# Side-chain preferences of a nanobody against a rotifer leucine-rich repeat protein

An arginine stands out among the strands of this binding site, a long, positively charged side chain in the company of acidic and aromatic ones. It belongs to the target, the disease resistance R13L4/SHOC-2-like LRR domain-containing protein from Rotaria.

The target sequence, possibly a single domain of that protein, is: MFFINDVVPHTLSNLQRLHTLSIINTPINKMTEQLGTLQKLESLALDKCSLSQLPNLSGLSKLIRLSLPNNRLSKLEGLIEIRSLSLYKNLFTEIPTLVVPEALGRLDMNFNPVMDMSIVTSFTNLTELRLSETKISFIPPEIHELERLSFLDLAHTQINRIPRTILVMSSLQYLVVQRNAFPQEEIDSIKMELTKQQSKITLLI

The binder is a 113-residue nanobody (VHH) that starts as: DVQLVESGGGLVQPGGSLRLSCAASESIFDFDLIAWYRQGPGEQRELVAVIIDYYRTYYADSVKGRFTISRDNAKNMVYLLMSNLRPEDTAVYYCNRLPYGPWGQGTQVTVSS

Folding the sequences together gives this model.
């Protein structure tokens, strides 16, 4: 869905029954307050909307999917119960704190200057984690406690080793760690361990 | 949720080409991982090719340079273009997405010697 860069306040007021709204390539500064009034929204996408601050979405009690790709966001405040969150290509230096972290099933923060991923262990029902093109240099060993994690993407980061606890996660189906500066000995050791465990993990290295 | 149906298999001579199709029951989108796997007689299912995201693909060493995975979002289709086929490529080919749904019946590719 494309949004015109001028005022459409009547159009937003007529969207009170809307479950899904997508706005692309349109500055929305003039209508951010109205977004918080669309109480039936379950899915909101604001792609290339020139956002530097998230509009107040605390009134969207049914919102479970939020996608804010290609903006200039650096923080989220008081984000409620979200099941799928995409912050692709923004300015985040930290992974946001969520009010109901156990609700989160999918997190995409590819292309953000995030350095510390330790908070992701609080997302106990996470199934998909994308952190490629970040500044992460350390994977917390506790990530193996994420019993539902099936996809982990840390391609082109600053990691140079992988905790062996990850390699034995029965839930993990894809481990994407391409374009990292692993020593060859680490690569060989990872592959040997996956073979020894008869792992079903698909390793992209 | 999303059902994926494989088609386009058949009998081909060595050095030949086939294009396999994976039709989705719903819109496919840029952030779903979609992959082709194959299973030869008496073998385990193995990864052949994967679309990781909008920019990234991956190929198993055994097919690199010969196979090309692609998608057509307008048609809700994912393709595997197989060229320079060898008898070792004989298998049932499957597509799937993450999180994995049930495996389909696949499509048989037979490369006759």
């Amino acid at each position: 869905m494309f949004f015109i860069n001028d005022v459409v306040p009547h159009t937003l007021s007529n969207l009170q029954r809307l479950h899904t709204l997508s706005i692309i390539n349109t500055p929305i500064n003039k209508m951010t307050e109205q977004l918080g009034t669309l109480q039936k929204l379950e899915s909101l996408a604001l792609d290339k909307c020139s956002l530097s601050q998230l509009p107040n979405l605390s009134g969207l009690s049914k919102l479970i999917r939020l996608s804010l790709p290609n903006n200039r966001l650096s923080k989220l405040e008081g984000l409620i119960e979200i099941r799928s969150l995409s912050l692709y290509k923004n300015l985040f230096t930290e992974i946001p704190t969520l009010v109901v972290p156990e609700a989160l099933g999918r997190l995409d923060m590819n292309f953000n200057p995030v350095m510390d991923m330790s908070i992701v262990t609080s997302f106990t029902n996470l199934t998909e984690l994308r952190l490629s093109e970040t500044k992460i240099s350390f994977i917390p060993p506790e990530i193996h406690e994420l019993e539902r994690l099936s996809f982990l993407d840390l391609a082109h980061t600053q990691i140079n080793r992988i905790p062996r606890t990850i390699l034995v996660m029965s839930s993990l189906q894809y481990l994407v760690v391409q374009r990292n500066a692993f020593p060859q000995e680490e690569i060989d050791s990872i592959k040997m361990e996956l073979t020894k465990q008869q792992s079903k993990i698909t390793l992209l290295i | 949720d999303v059902q994926l149906v494989e088609s386009g298999g058949g009998l081909v001579q060595p050095g030949g080409s086939l294009r396999l199709s994976c039709a989705a029951s719903e819109s496919i989108f840029d952030f779903d991982l979609i992959a082709w796997y194959r299973q030869g007689p008496g073998e385990q299912r193995e990864l052949v090719a994967v679309i990781i995201d909008y920019y990234r693909t991956y190929y198993a060493d055994s097919v690199k340079g010969r196979f090309t995975i692609s998608r057509d979002n307008a048609k809700n289709m994912v393709y595997l273009l197989m060229s320079n086929l060898r008898p070792e490529d004989t298998a049932v080919y499957y597509c799937n997405r993450l999180p994995y749904g049930p495996w389909g019946q696949g499509t048989q590719v037979t490369v006759s010697s």

Residues are numbered sequentially along each chain, not by an antibody scheme. All structures and binding effects here are computed, and none is measured. Each round makes one or two swaps in the baseline, the best design so far.

## 1. Phe31Pro and Arg56Ser

Phe31, in the binder's CDR1 loop, rests against target Arg106. In CDR2, Arg56 forms a salt bridge with target Asp153, close to the target's similarly charged Arg130 and Arg179. With proline and serine in their places, predicted affinity falls sharply, and the baseline stands.

No reliable binding pose emerges. Losing the ring, constraining the backbone or removing the salt bridge could each be responsible.

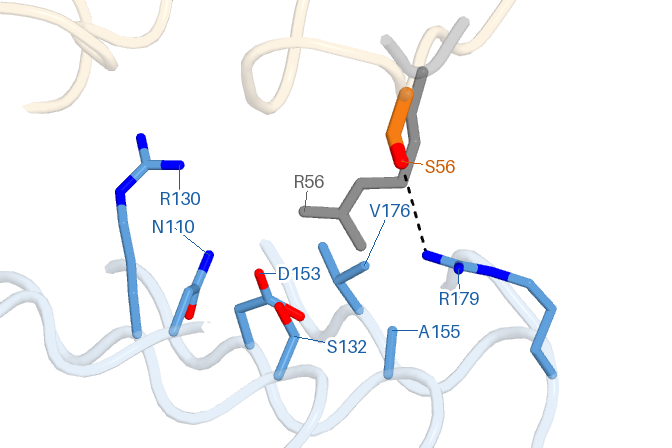
Arg56Ser near target Arg130, Asp153 and Arg179, with the old side chain gray, the new one orange and target residues blue. Throughout, dashed lines are the polar contacts of just the one model drawn; the text goes by what most predictions agree on, which may be fewer bonds.

## 2. Leu33Ser and Tyr100Asn

Leu33 in CDR1 contacts target Phe151 and Tyr174, while Tyr100 in CDR3 leans on target Gln173. Making both smaller and polar is predicted to strengthen binding, and the pair is carried forward.

Ser33 still touches Phe151 and hydrogen-bonds to target Arg130, and Asn100 hydrogen-bonds to Gln173. Binder Pro99 settles against target Glu128, Ser150 and Phe151, and binder Arg56 is no longer near Arg130. The smaller side chains may permit a closer fit.

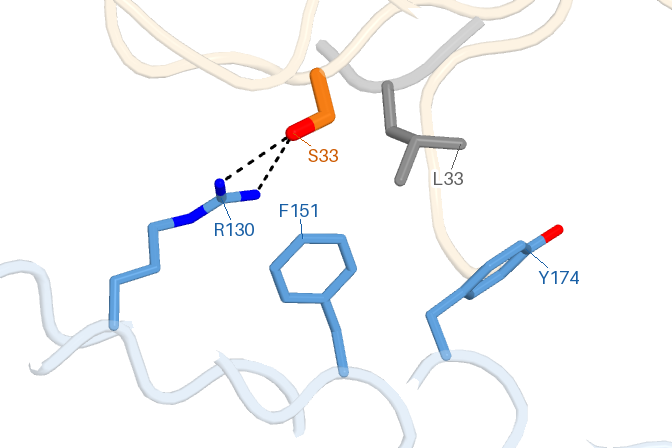
Leu33Ser beside target Arg130, Phe151 and Tyr174.

## 3. Ile52Leu and Tyr58Arg

Both CDR2 residues lie against target Leu204, and the Ile52 backbone hydrogen-bonds to target Arg130. Computed binding goes down steeply after these swaps, so the pair is dropped.

Both new residues reach Leu204, and Leu52 adds target Val176, but the backbone bond is gone. Binder Asp32 also approaches the like charge of target Glu128. Losing the aromatic face at 58 is a plausible cost, though this round cannot separate the swaps.

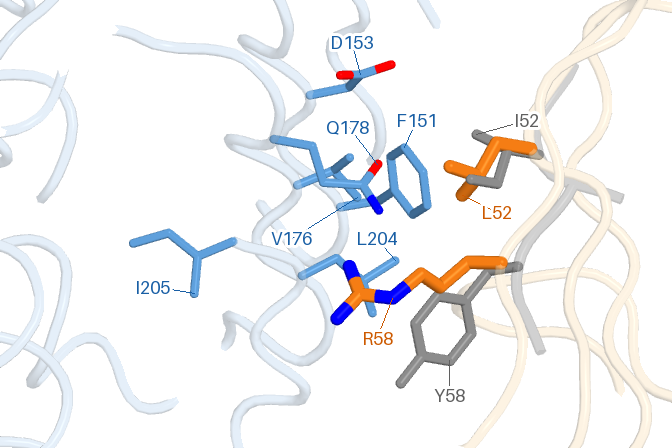
Ile52Leu and Tyr58Arg with target Val176, Gln178 and Leu204.

## 4. Phe31Tyr

This swap adds a hydroxyl to the CDR1 ring that now lies across target Ser86, Arg106 and Asp108. Predicted affinity is essentially unchanged, and Phe31 stays.

Tyr31 keeps those contacts, touches target Pro69 and Tyr88, and hydrogen-bonds to target Ser67. Elsewhere, binder Asp53 loses its hydrogen bond to target Asn110, and binder Tyr55 trades target Tyr88 for Lys89. Gains and losses may cancel.

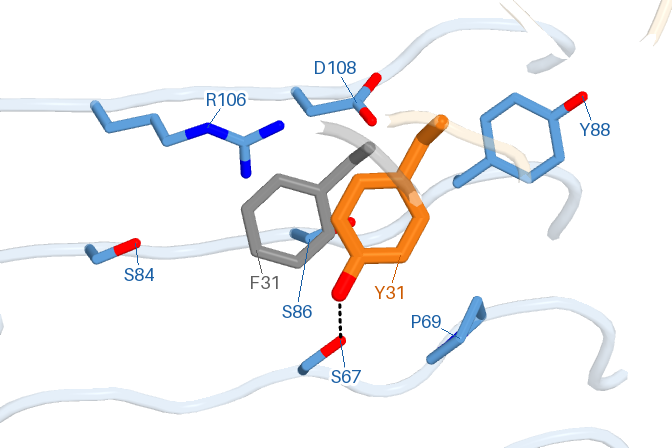
Phe31Tyr among target Ser67, Ser86, Arg106 and Asp108.

## 5. Tyr55Phe

Tyr55 in CDR2 sits against target Tyr88. Removing its hydroxyl leaves computed binding about level, and the baseline is retained.

Phe55 has no persistent partner on the target, which suggests that this contact with Tyr88 contributes little.

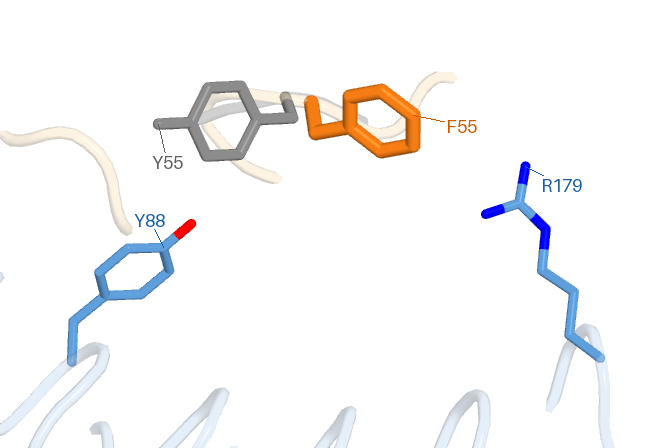
Tyr55Phe with target Tyr88 and Arg179.

## 6. Tyr58Trp

A larger ring system replaces the CDR2 tyrosine resting on target Leu204. The variant is expected to be a stronger binder and becomes the baseline.

Trp58 spans both Leu204 and target Gln178. Its broader face probably buries more surface, outweighing the lost contact between binder Leu98 and target Phe151.

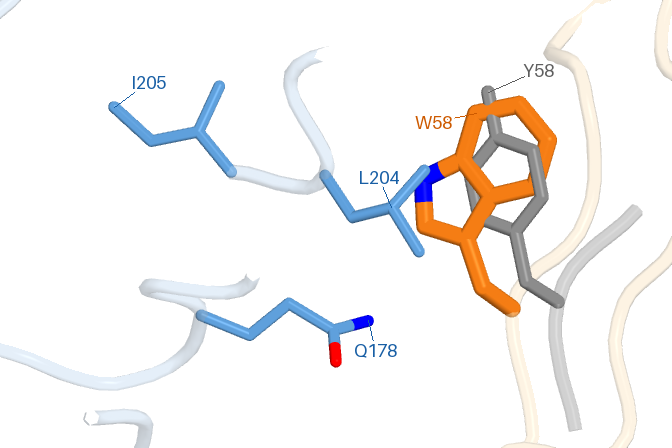
Tyr58Trp beside target Gln178, Leu204 and Ile205.

## 7. Ser33Ala and Asn100Tyr

Ser33 in CDR1 hydrogen-bonds to target Arg130, as Asn100 in CDR3 does to target Gln173. The double swap is computed to be strongly unfavorable and is discarded.

Ala33 still touches target Phe151 but has no hydroxyl to offer Arg130. Tyr100 bonds to target Glu128 instead of Gln173, which apparently fails to make up for the original polar pairings.

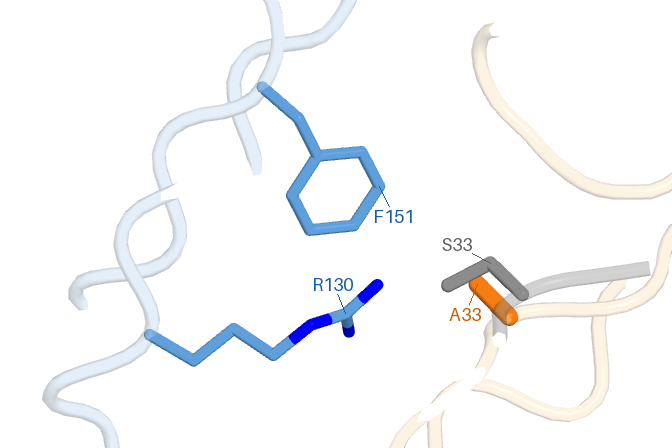
Ser33Ala next to target Arg130 and Phe151.

## 8. Asn100Tyr

Here only Asn100, the CDR3 partner of target Gln173, changes. Predicted affinity falls, and asparagine remains.

Tyr100 makes no lasting target contact, and binder Asp53 loses its bond to target Asn110. The short amide seems better placed to pair with Gln173. Because the loss is milder than in round 7, the Ser33 hydroxyl probably matters too.

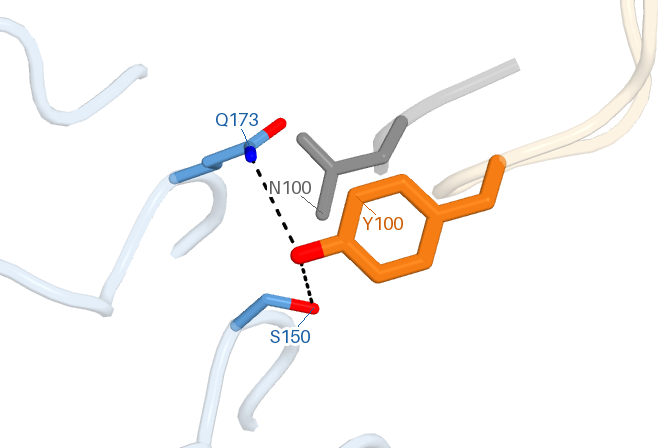
Asn100Tyr near target Ser150 and Gln173.

## 9. Ile52Leu and Tyr55Arg

In CDR2, Ile52 touches target Leu204 and bonds through its backbone to target Arg130, while Tyr55 meets target Tyr88. With leucine and arginine there, computed binding goes up, and both swaps enter the baseline.

Leu52 shifts to target Val176, Arg55 finds no stable partner, and binder Leu98 regains target Phe151, although binder Asp53 no longer bonds to target Asn110. Better hydrophobic seating is possible, but the contacts do not clearly explain the gain. Leucine's acceptance here points to Arg58 as the likelier problem in round 3.

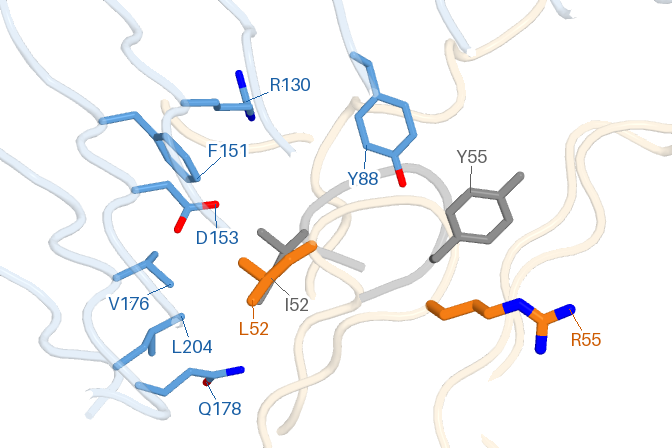
Ile52Leu and Tyr55Arg with target Tyr88, Arg130, Val176 and Leu204.

## 10. Phe31Lys and Pro99Tyr

Phe31 in CDR1 covers target Ser86, Arg106 and Asp108, its backbone bonded to Arg130. Pro99 in CDR3 nestles among target Glu128, Ser150, Phe151 and Tyr174. Replacing both is predicted to weaken binding greatly, and neither swap is kept.

The complex can no longer be modelled with confidence. Lysine may be repelled by Arg106, or tyrosine may overfill the proline's niche.

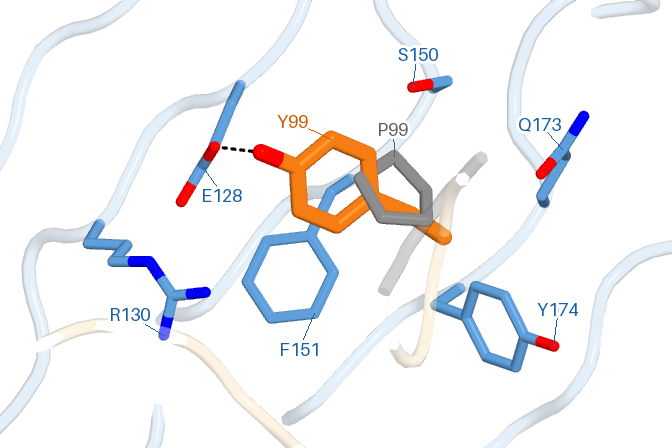
Pro99Tyr amid target Glu128, Ser150, Phe151 and Tyr174.

## 11. Phe31His and Asp32Gln

These CDR1 neighbours both engage target Arg106, Phe31 by packing and Asp32 by a salt bridge. The resulting design is expected to be a weaker binder and is set aside.

His31 moves to target Pro69 and Tyr88, Gln32 holds no regular contact, and binder Asn100 loses target Gln173. Abandoning Arg106 is a likely cost, though neither swap can be singled out.

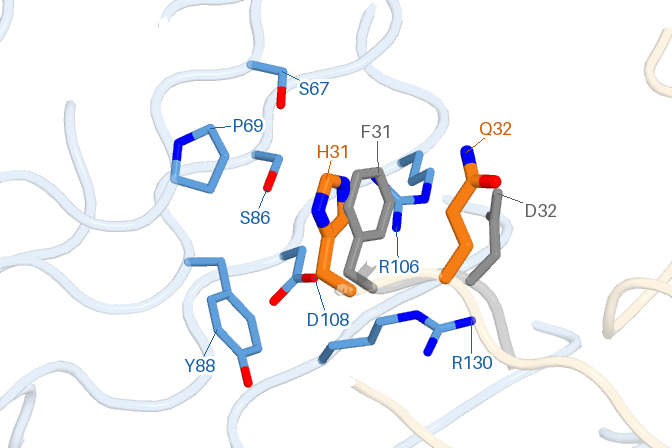
Phe31His and Asp32Gln with target Pro69, Tyr88 and Arg106.

## 12. Arg56Thr and Trp58Phe

In CDR2, Arg56 touches target Phe111, hydrogen-bonds to Ser132 and pairs with Asp153, near the positive Arg179. Binder Trp58 covers target Gln178 and Leu204. Predicted affinity holds roughly steady with both swaps, so the baseline does not change.

Thr56 only grazes Gln178 and Arg179, and Phe58 keeps just Leu204. Relief of charge repulsion might offset these losses, but the contacts leave the outcome largely unexplained.

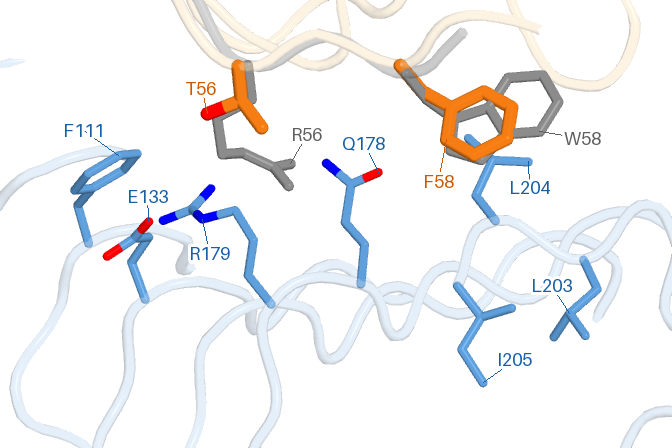
Arg56Thr and Trp58Phe near target Phe111, Gln178, Arg179 and Leu204.

## 13. Asp53Trp

Asp53, a small acidic CDR2 residue against target Tyr88, becomes a bulky aromatic one. Computed binding goes down by a wide margin, and aspartate stays.

No dependable pose is found, perhaps because the indole cannot fit without displacing the loop.

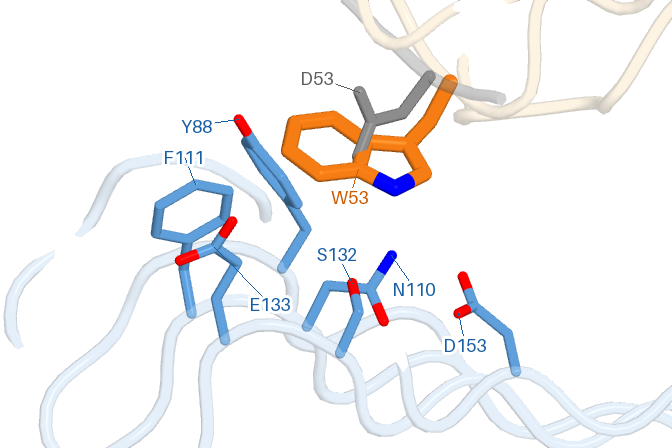
Asp53Trp with target Tyr88, Asn110 and Phe111.

## 14. Trp58Leu

A branched aliphatic side chain replaces the CDR2 ring over target Gln178 and Leu204. This swap is computed to be highly unfavorable, and tryptophan is retained.

Leu58 touches the same residues, but binder Thr57 loses its backbone hydrogen bond to Gln178, and binder Arg55 nears the positive target Lys89. Hydrophobicity alone appears insufficient: a flat ring, common to tyrosine, phenylalanine and tryptophan, may hold this segment in register.

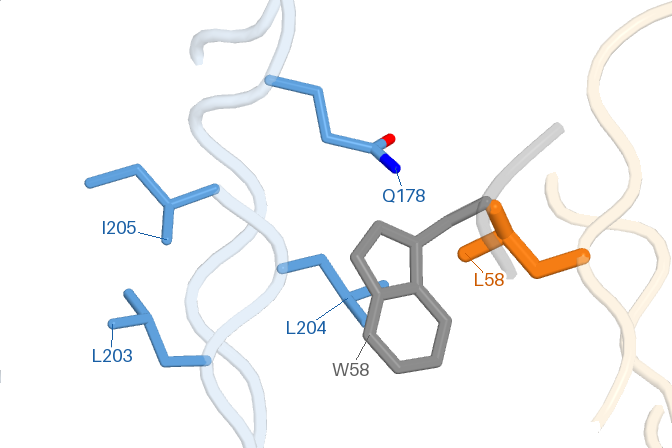
Trp58Leu beside target Gln178 and Leu204.

## 15. Arg56Gly

This swap removes the CDR2 side chain that engages target Phe111, Ser132 and Asp153. Predicted affinity falls steeply, leaving the baseline in place.

Gly56 merely brushes target Arg179. Binder Asp53 gains a hydrogen bond to target Asn110 but lies near the target's Asp108 and Asp153. Since threonine is tolerated alongside Phe58, the missing salt bridge is unlikely to be the whole explanation. Glycine may also loosen the loop and let these acids approach.

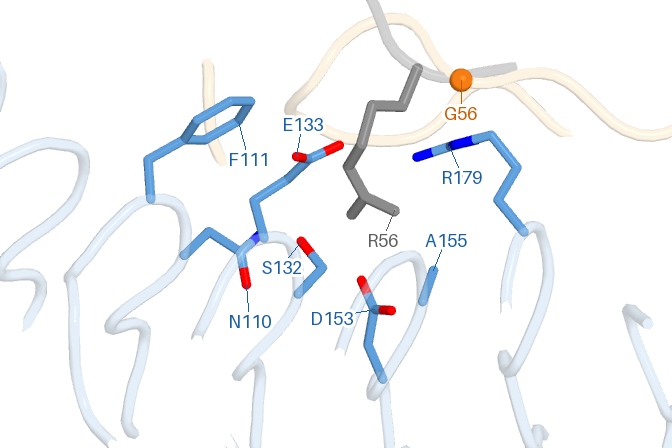
Arg56Gly with target Phe111, Ser132, Asp153 and Arg179.

## The final design and what the target favors

The best design is that of round 9, carrying Leu33Ser, Ile52Leu, Tyr55Arg, Tyr58Trp and Tyr100Asn. Its interface is confidently modelled, and it is expected to be a far stronger binder than the starting nanobody.

Its sequence is: DVQLVESGGGLVQPGGSLRLSCAASESIFDFDSIAWYRQGPGEQRELVAVILDYRRTWYADSVKGRFTISRDNAKNMVYLLMSNLRPEDTAVYYCNRLPNGPWGQGTQVTVSS

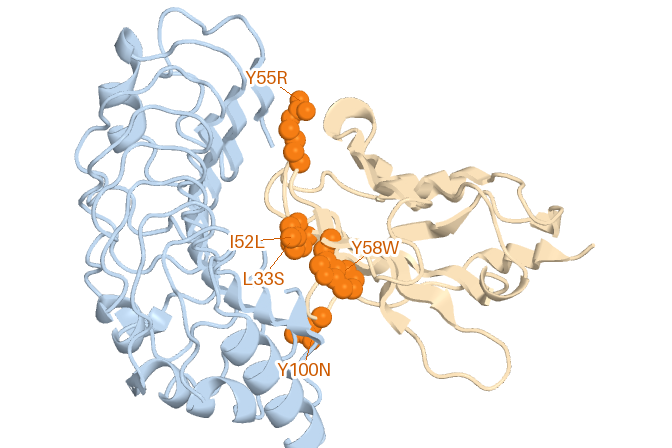
The final complex, with the target pale blue, the binder pale orange and side chains that differ from the start as orange spheres.

In CDR1, the predictions favor side chains that complement the target's arginines: phenylalanine or tyrosine at 31 and probably aspartate at 32 against Arg106, with serine at 33 bonding to Arg130. In CDR3, they favor asparagine over tyrosine at 100, facing target Gln173. Binder Leu98 and Pro99 supply nonpolar packing against target Phe151 and Tyr174, and framework Tyr37 bonds to the latter, although none of these is varied alone.

In CDR2, the clearest predicted preference is an aromatic ring at 58, with tryptophan ahead of tyrosine, over target Gln178 and Leu204. Leu52 and Arg55 are favored as a pair, though only the leucine makes a steady contact. Arginine at 56 suits target Asp153, while threonine is tolerated together with Phe58.

The predictions argue against glycine at 56, tryptophan at 53, and leucine or probably arginine at 58. With less certainty, because the swaps are paired, they also discourage giving up the benzene ring at 31 or placing a bulky residue at 99.